# Fitting a helical minibinder to a Bacteroidota CoA-binding domain

The site on this CoA-binding domain-containing protein from Bacteroidota posed a mixed chemical problem. Nonpolar side chains lay beside loops bearing an amide and charges of both signs, and a binder had to cover the former without stranding the latter away from water.

Target sequence: MKKKTLVLGASLKPNRYSNIAINRLVSNNQPTVAIGLREGTVNGVTIEKEQVDFKDIDTVTLYLGAKHQPEYYEYIVSLNPKRVIFNPGTENPEFYKILKANNIEVDLACTLVMLATNQY

Starting minibinder, 80 residues: QTPIQALIDLAQLVIRLLEGAIGDKEPMEEIEHLIAMLDRILKYIAKHHRTSSDKMNRRQLRIFRRIQRRFKRALRKVYG

In silico complex, binder last:
């Protein structure tokens, strides 16, 4: 099943975990959109700088530390995803409360592990 | 390929990235992110081996143990 995914905290640098995540999502045939600090393209996915109103987002996968997340709380809730994945180093209990209050699943996981094990 | 093999391949990728980041003197924030990621992956592999029918074979265990040794060496370089 396809799970349209927003990679939040995307990077153009090939050695960054979020860059690897975009490549693996695309190879896994998941529709992928991305937001990061620098515009560019990774494996056919455009990294947007702005909070674009993407439609039909199933999953948001976070590659942002907790201190950078508050500016995205309302945005992510507005996308109404089924789940938000908190990758290692992005854990944020304050945000878990906001997401749960809006009926969005909090998933403390690793997107790359999930893709590698066919659990995405 | 099997889930345990895919996890080992991922760990091999991340340890190479970590070693490269240390050698290239990347910012500490990036190095610590790779450390957190590899730590999570290695713990997941160990748990999967212990709790599922998809066990590491002798060759996979040898590779896994080598990754663990490389990780320990990397941690000593970073934190002393």
């Amino acid at each position: 099943m396809k799970k349209k995914t927003l990679v939040l905290g995307a990077s153009l640098k090939p050695n960054r975990y979020s860059n690897i995540a975009i490549n693996r999502l695309v190879s896994n045939n998941q529709p992928t959109v991305a937001i990061g600090l620098r515009e560019g393209t990774v494996n056919g996915v455009t990294i947007e700088k702005e909070q674009v109103d993407f439609k039909d987002i199933d999953t948001v996968t976070l590659y942002l530390g907790a201190k950078h997340q508050p500016e995205y709380y309302e945005y992510i809730v507005s996308l109404n995803p089924k789940r938000v994945i908190f990758n290692p180093g992005t854990e944020n209990p304050e945000f878990y409360k906001i997401l749960k209050a809006n009926n969005i699943e909090v998933d403390l996981a690793c997107t790359l592990v999930m893709l590698a094990t066919n659990q995405y | 390929q099997t889930p345990i093999q895919a996890l080992i391949d991922l760990a091999q990728l991340v340890i190479r990235l970590l070693e490269g980041a240390i050698g290239d003197k990347e910012p500490m924030e990036e190095i610590e992110h790779l450390i957190a990621m590899l730590d999570r992956i290695l713990k997941y592999i160990a748990k999967h081996h212990r709790t599922s029918s998809d066990k590491m074979n002798r060759r996979q265990l040898r590779i896994f143990r080598r990754i663990q040794r490389r990780f320990k060496r990397a941690l000593r370089k970073v934190y002393g």

Every structure and binding effect described here was computed rather than measured. Each mutation was made in the binder, on the running best, and only improvements were carried forward.

## M37Y

M37, on binder helix 2, lay against target Y17 and P88. The predicted call for M37Y was that binding went down. The tyrosine kept both partners and added target C110 and L112, while binder L13 reached target I20. Despite the added contact, a rigid ring probably fitted less well than a flexible chain.

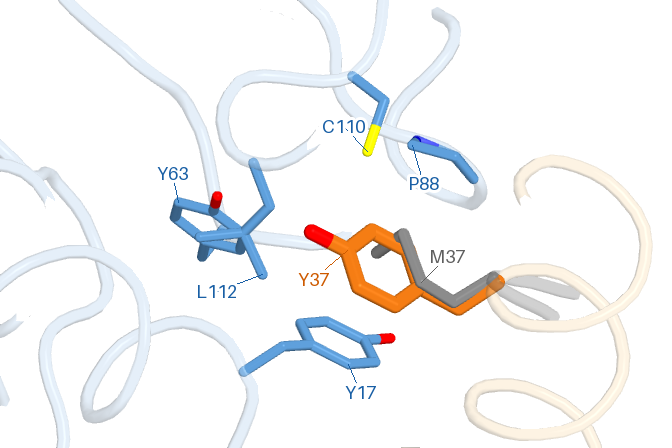
M37Y, with the old side chain in gray, the new one in orange, and target Y17, Y63, P88, C110 and L112 in blue. Each close-up shows one of several predicted models, with close polar atoms joined by dashes; some don't hold up in repeat predictions, and the text doesn't count them.

## I41M

I41, on helix 2, only grazed target V113. In silico, this mutant's affinity was on par with the running best. Methionine reached target L112 and binder V14 met target Y17, but binder P3 left target T117, so gains and losses may have cancelled.

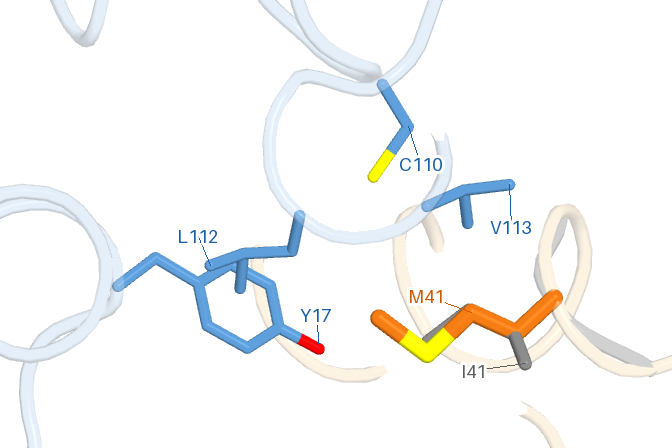
I41M beside target Y17, C110, L112 and V113.

## V14A

V14, on helix 1, made no lasting contact with the target. Predicted affinity for V14A went up sharply, and it became the running best. Alanine merely brushed target Y17, but binder L17 now rested on that ring and binder E26 formed a salt bridge with target R16. The smaller, helix-friendly residue probably let its neighbours settle closer.

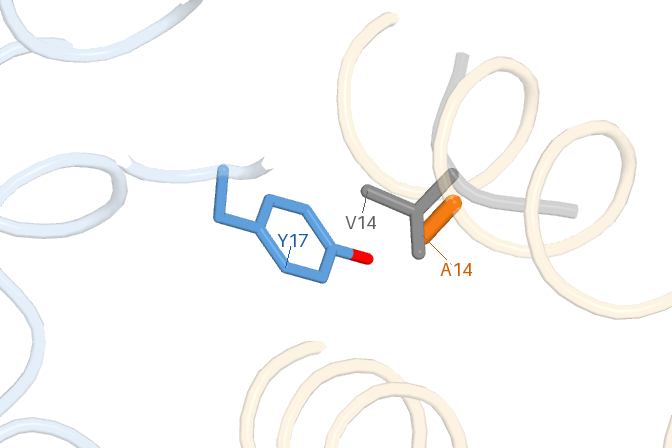
V14A beside target Y17.

## L17Q

Binder L17, on helix 1, leaned on target N15 and Y17. For L17Q, the computed call was a steep drop in binding. Glutamine stayed against N15 and hydrogen-bonded to its backbone but lost Y17, apparently a poor trade for nonpolar contact with the ring.

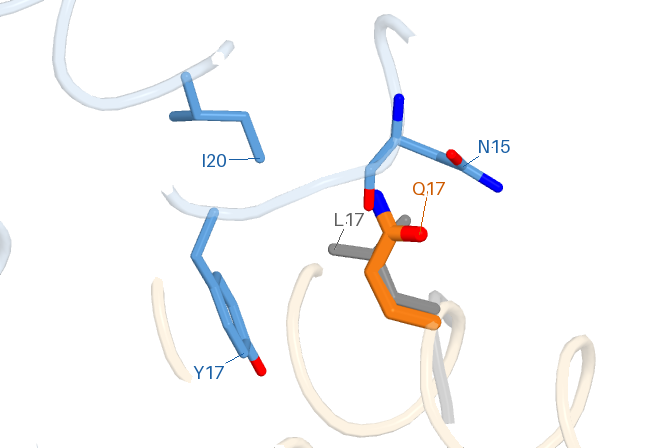
L17Q with target N15, Y17 and I20.

## E29D

E29, on helix 2, skimmed target K67 and H68. The mutant's modelled affinity matched the running best. The shorter aspartate held no persistent contact, suggesting that those glancing interactions were worth little.

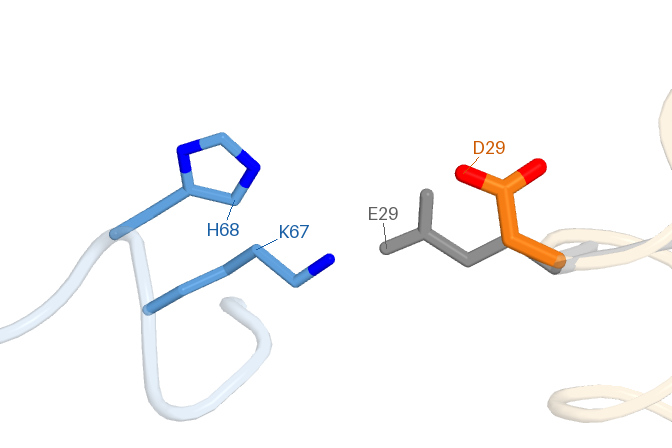
E29D near target K67 and H68.

## L17V

This mutation put valine in place of the leucine that touched target N15 and Y17. Predicted affinity went down. Valine retained only N15, so being nonpolar seemed insufficient without the length to reach the ring.

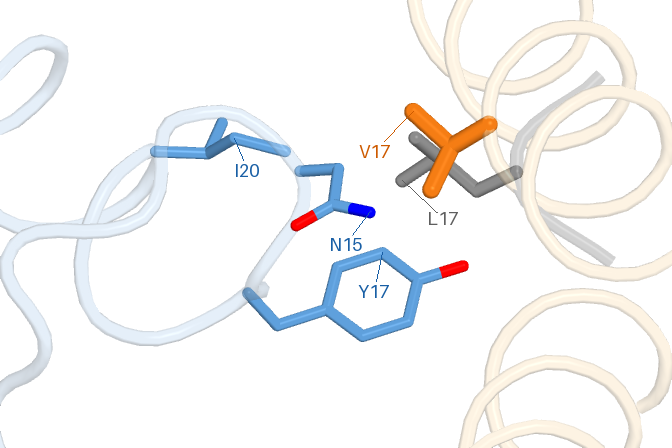
L17V with target N15, Y17 and I20.

## A6Y

A6, on helix 1, sat against target A116. The prediction for A6Y was much weaker binding. Tyrosine kept only a faint contact with A116. Two facing alanines allow helices to approach closely, and there was probably no room for a ring.

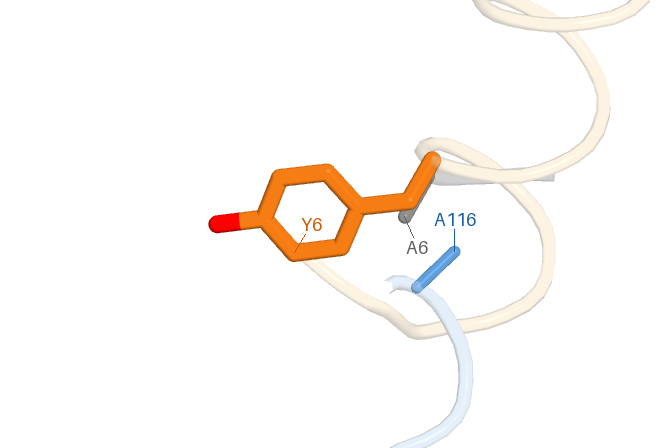
A6Y opposite target A116.

## L17Y

Here tyrosine replaced binder L17, the partner of target N15 and Y17. In silico, affinity declined relative to the running best. The new ring touched target P14, N15 and I20 and hydrogen-bonded to the P14 backbone, while binder A14 closed on target Y17. Like glutamine and valine, however, it lost target Y17, the likely common cost.

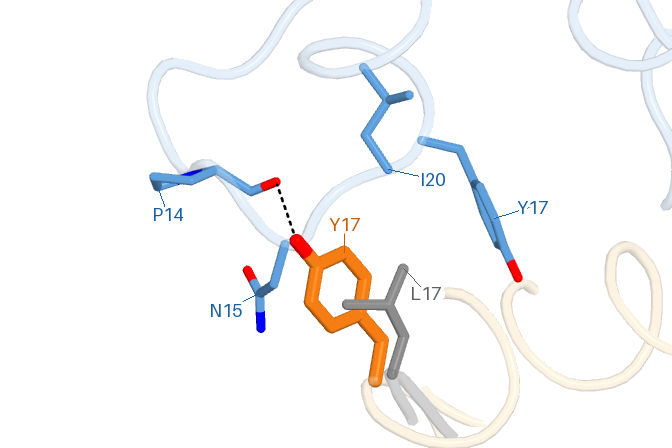
Binder mutation L17Y among target P14, N15, Y17 and I20.

## K72E

K72, on helix 3, had no stable partner on the target. Predicted affinity for K72E stayed about the same. Glutamate found none either, so the charge reversal was presumably too remote to matter.

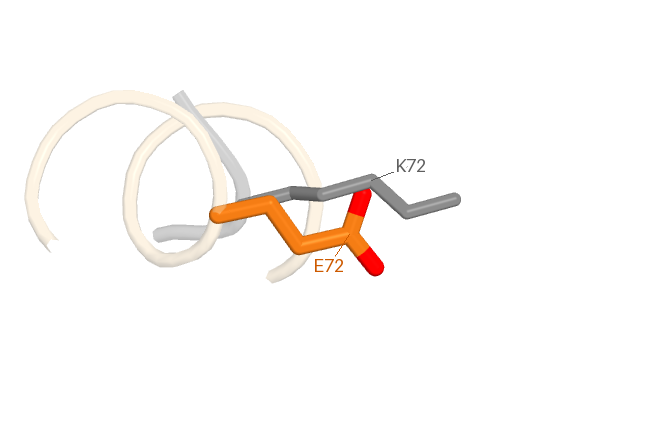
K72E, with no target residue close enough to draw.

## L10Y

L10, on helix 1, nestled against target L112 and V113. The computed call for L10Y was that binding fell heavily. Tyrosine kept L112, reached target A116 and hydrogen-bonded to target R24, but gave up V113, and binder A6 lost A116. The larger side chain appeared to disrupt a snug nonpolar fit.

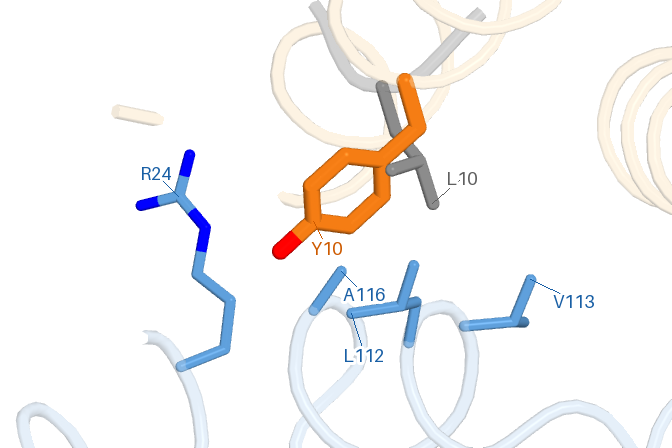
L10Y with target R24, L112, V113 and A116.

## Y44I

Y44, on helix 2, rested on target V113 and hydrogen-bonded to target Q119. Modelled affinity improved over the running best, and Y44I was carried forward with V14A. Isoleucine kept V113 without the hydrogen bond. A compact aliphatic group may have suited that valine better, and exposed hydrogen bonds often add little.

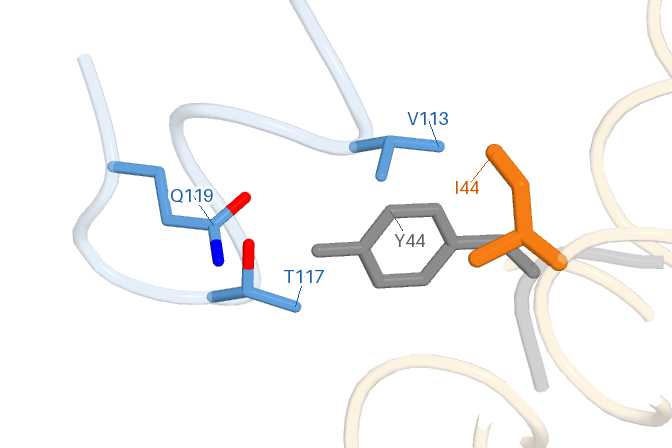
Y44I with target V113, T117 and Q119.

## K47R

K47, further along helix 2, did not consistently engage the target. Predicted affinity for K47R was essentially unchanged. Arginine preserved the charge and likewise found no partner.

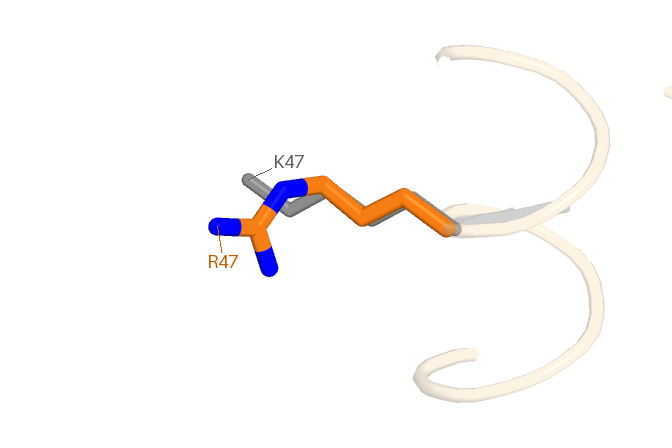
K47R, with no target residue within drawing distance.

## L34K

L34, on helix 2, touched target Y17. The predicted call for L34K was that binding went up, and the mutation joined the running best. Lysine stayed on Y17 and hydrogen-bonded to the backbone of target N15, while binder E26 also gained a hydrogen bond to N15. Its hydrocarbon stem probably stood in for leucine, with the new bonds outweighing the nearby like charge of target R16.

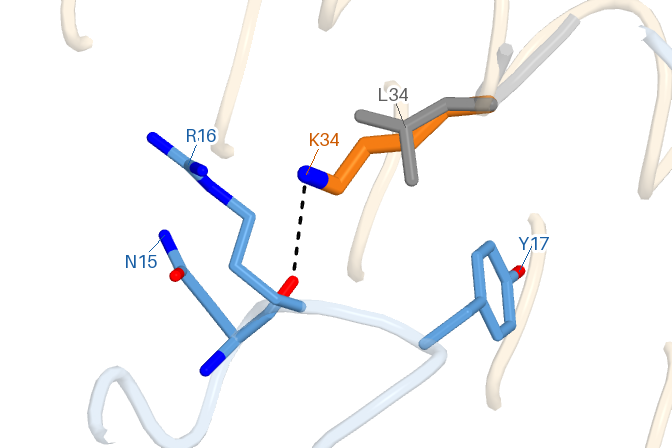
L34K with target N15, R16 and Y17.

## H33F

H33, on helix 2, also bordered target Y17. In silico, H33F was level with the running best in affinity. Phenylalanine lay on target G89 and T90 instead, and binder E29 gained a hydrogen bond to target H68, seemingly an even exchange.

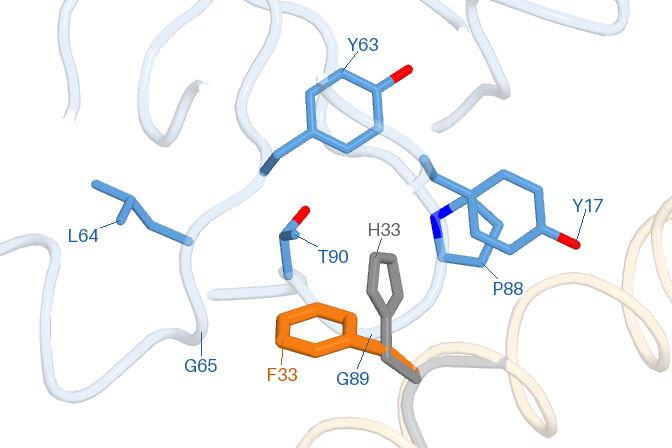
H33F with target Y17, Y63, P88, G89 and T90.

## I41V

This mutation shortened I41, which lightly touched target V113. Predicted affinity stayed about where it was. Valine made the same marginal contact, consistent with a position that contributed little.

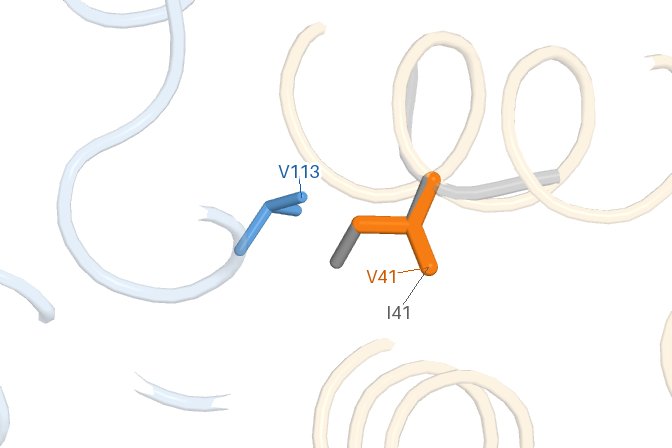
I41V beside target V113.

## M37E

In the running best, M37 spanned target Y17, P88 and C110. For M37E, computed binding came out flat. Glutamate lost C110 but held Y17 and P88. Taken with M37Y, this suggested that a slender, flexible shape mattered more here than hydrophobicity.

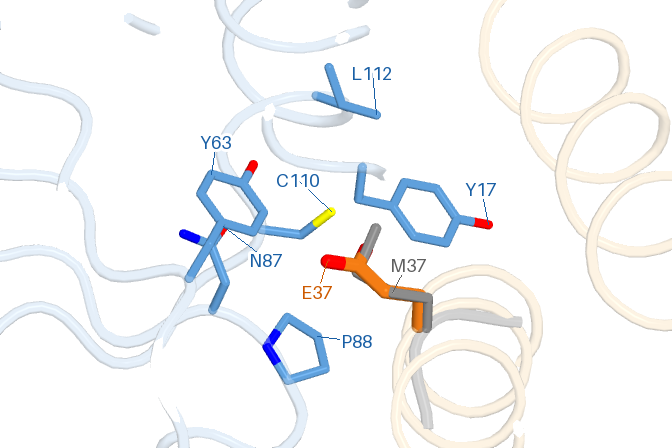
M37E with target Y17, P88, C110 and L112.

## R40Y

R40, on helix 2, lay along target P88 and formed a salt bridge with target E91. The mutant's modelled affinity was comparable to the running best. Tyrosine kept P88 and spread over target A109, C110 and V113, and that packing plausibly made up for the lost salt bridge.

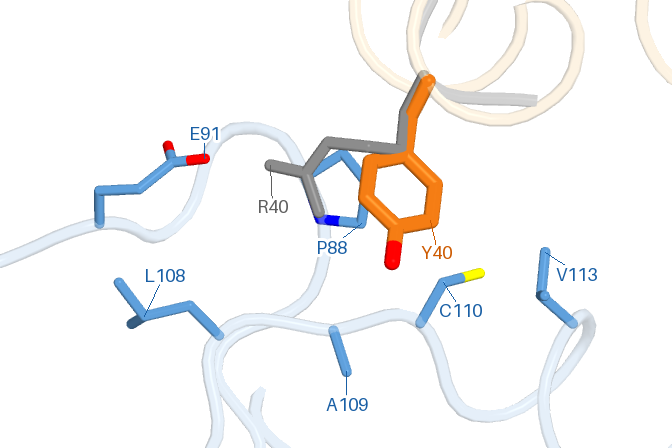
R40Y with target P88, E91, A109, C110 and V113.

## V14A + L34K + Y44I

The best design overall carried V14A + L34K + Y44I. It was predicted to bind far better than the start, with a confidently modelled interface.

Final sequence: QTPIQALIDLAQLAIRLLEGAIGDKEPMEEIEHKIAMLDRILKIIAKHHRTSSDKMNRRQLRIFRRIQRRFKRALRKVYG

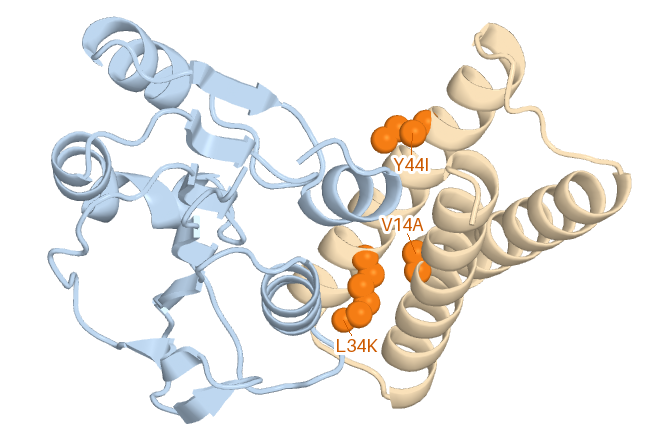
The final complex, with the target in pale blue, the binder in pale orange and the side chains of V14A + L34K + Y44I as orange spheres.

## What the target wanted from a binder

The predictions favored closely fitted nonpolar residues along the target helix running through L112, V113, A116 and T117. Binder A6, L7, L10 and I44 covered it, and tyrosine did worse than the aliphatic residue at positions 6, 10 and 44.

Around target N15, R16 and Y17, they favored a small residue at binder position 14, leucine at 17 to reach the ring, and lysine at 34 to combine packing with a backbone hydrogen bond. Binder E26 and E30 supplied further polar contacts there, though neither was varied. Near target P88, binder position 37 accepted a flexible methionine or glutamate, and position 40 either a salt bridge or aromatic packing. Binder positions 29, 33, 41, 47 and 72 tolerated the changes tried.

The predictions argued against bulky rings at binder positions 6, 10 and 37, and against trading a well-seated leucine at 10 or 17 for a new hydrogen bond.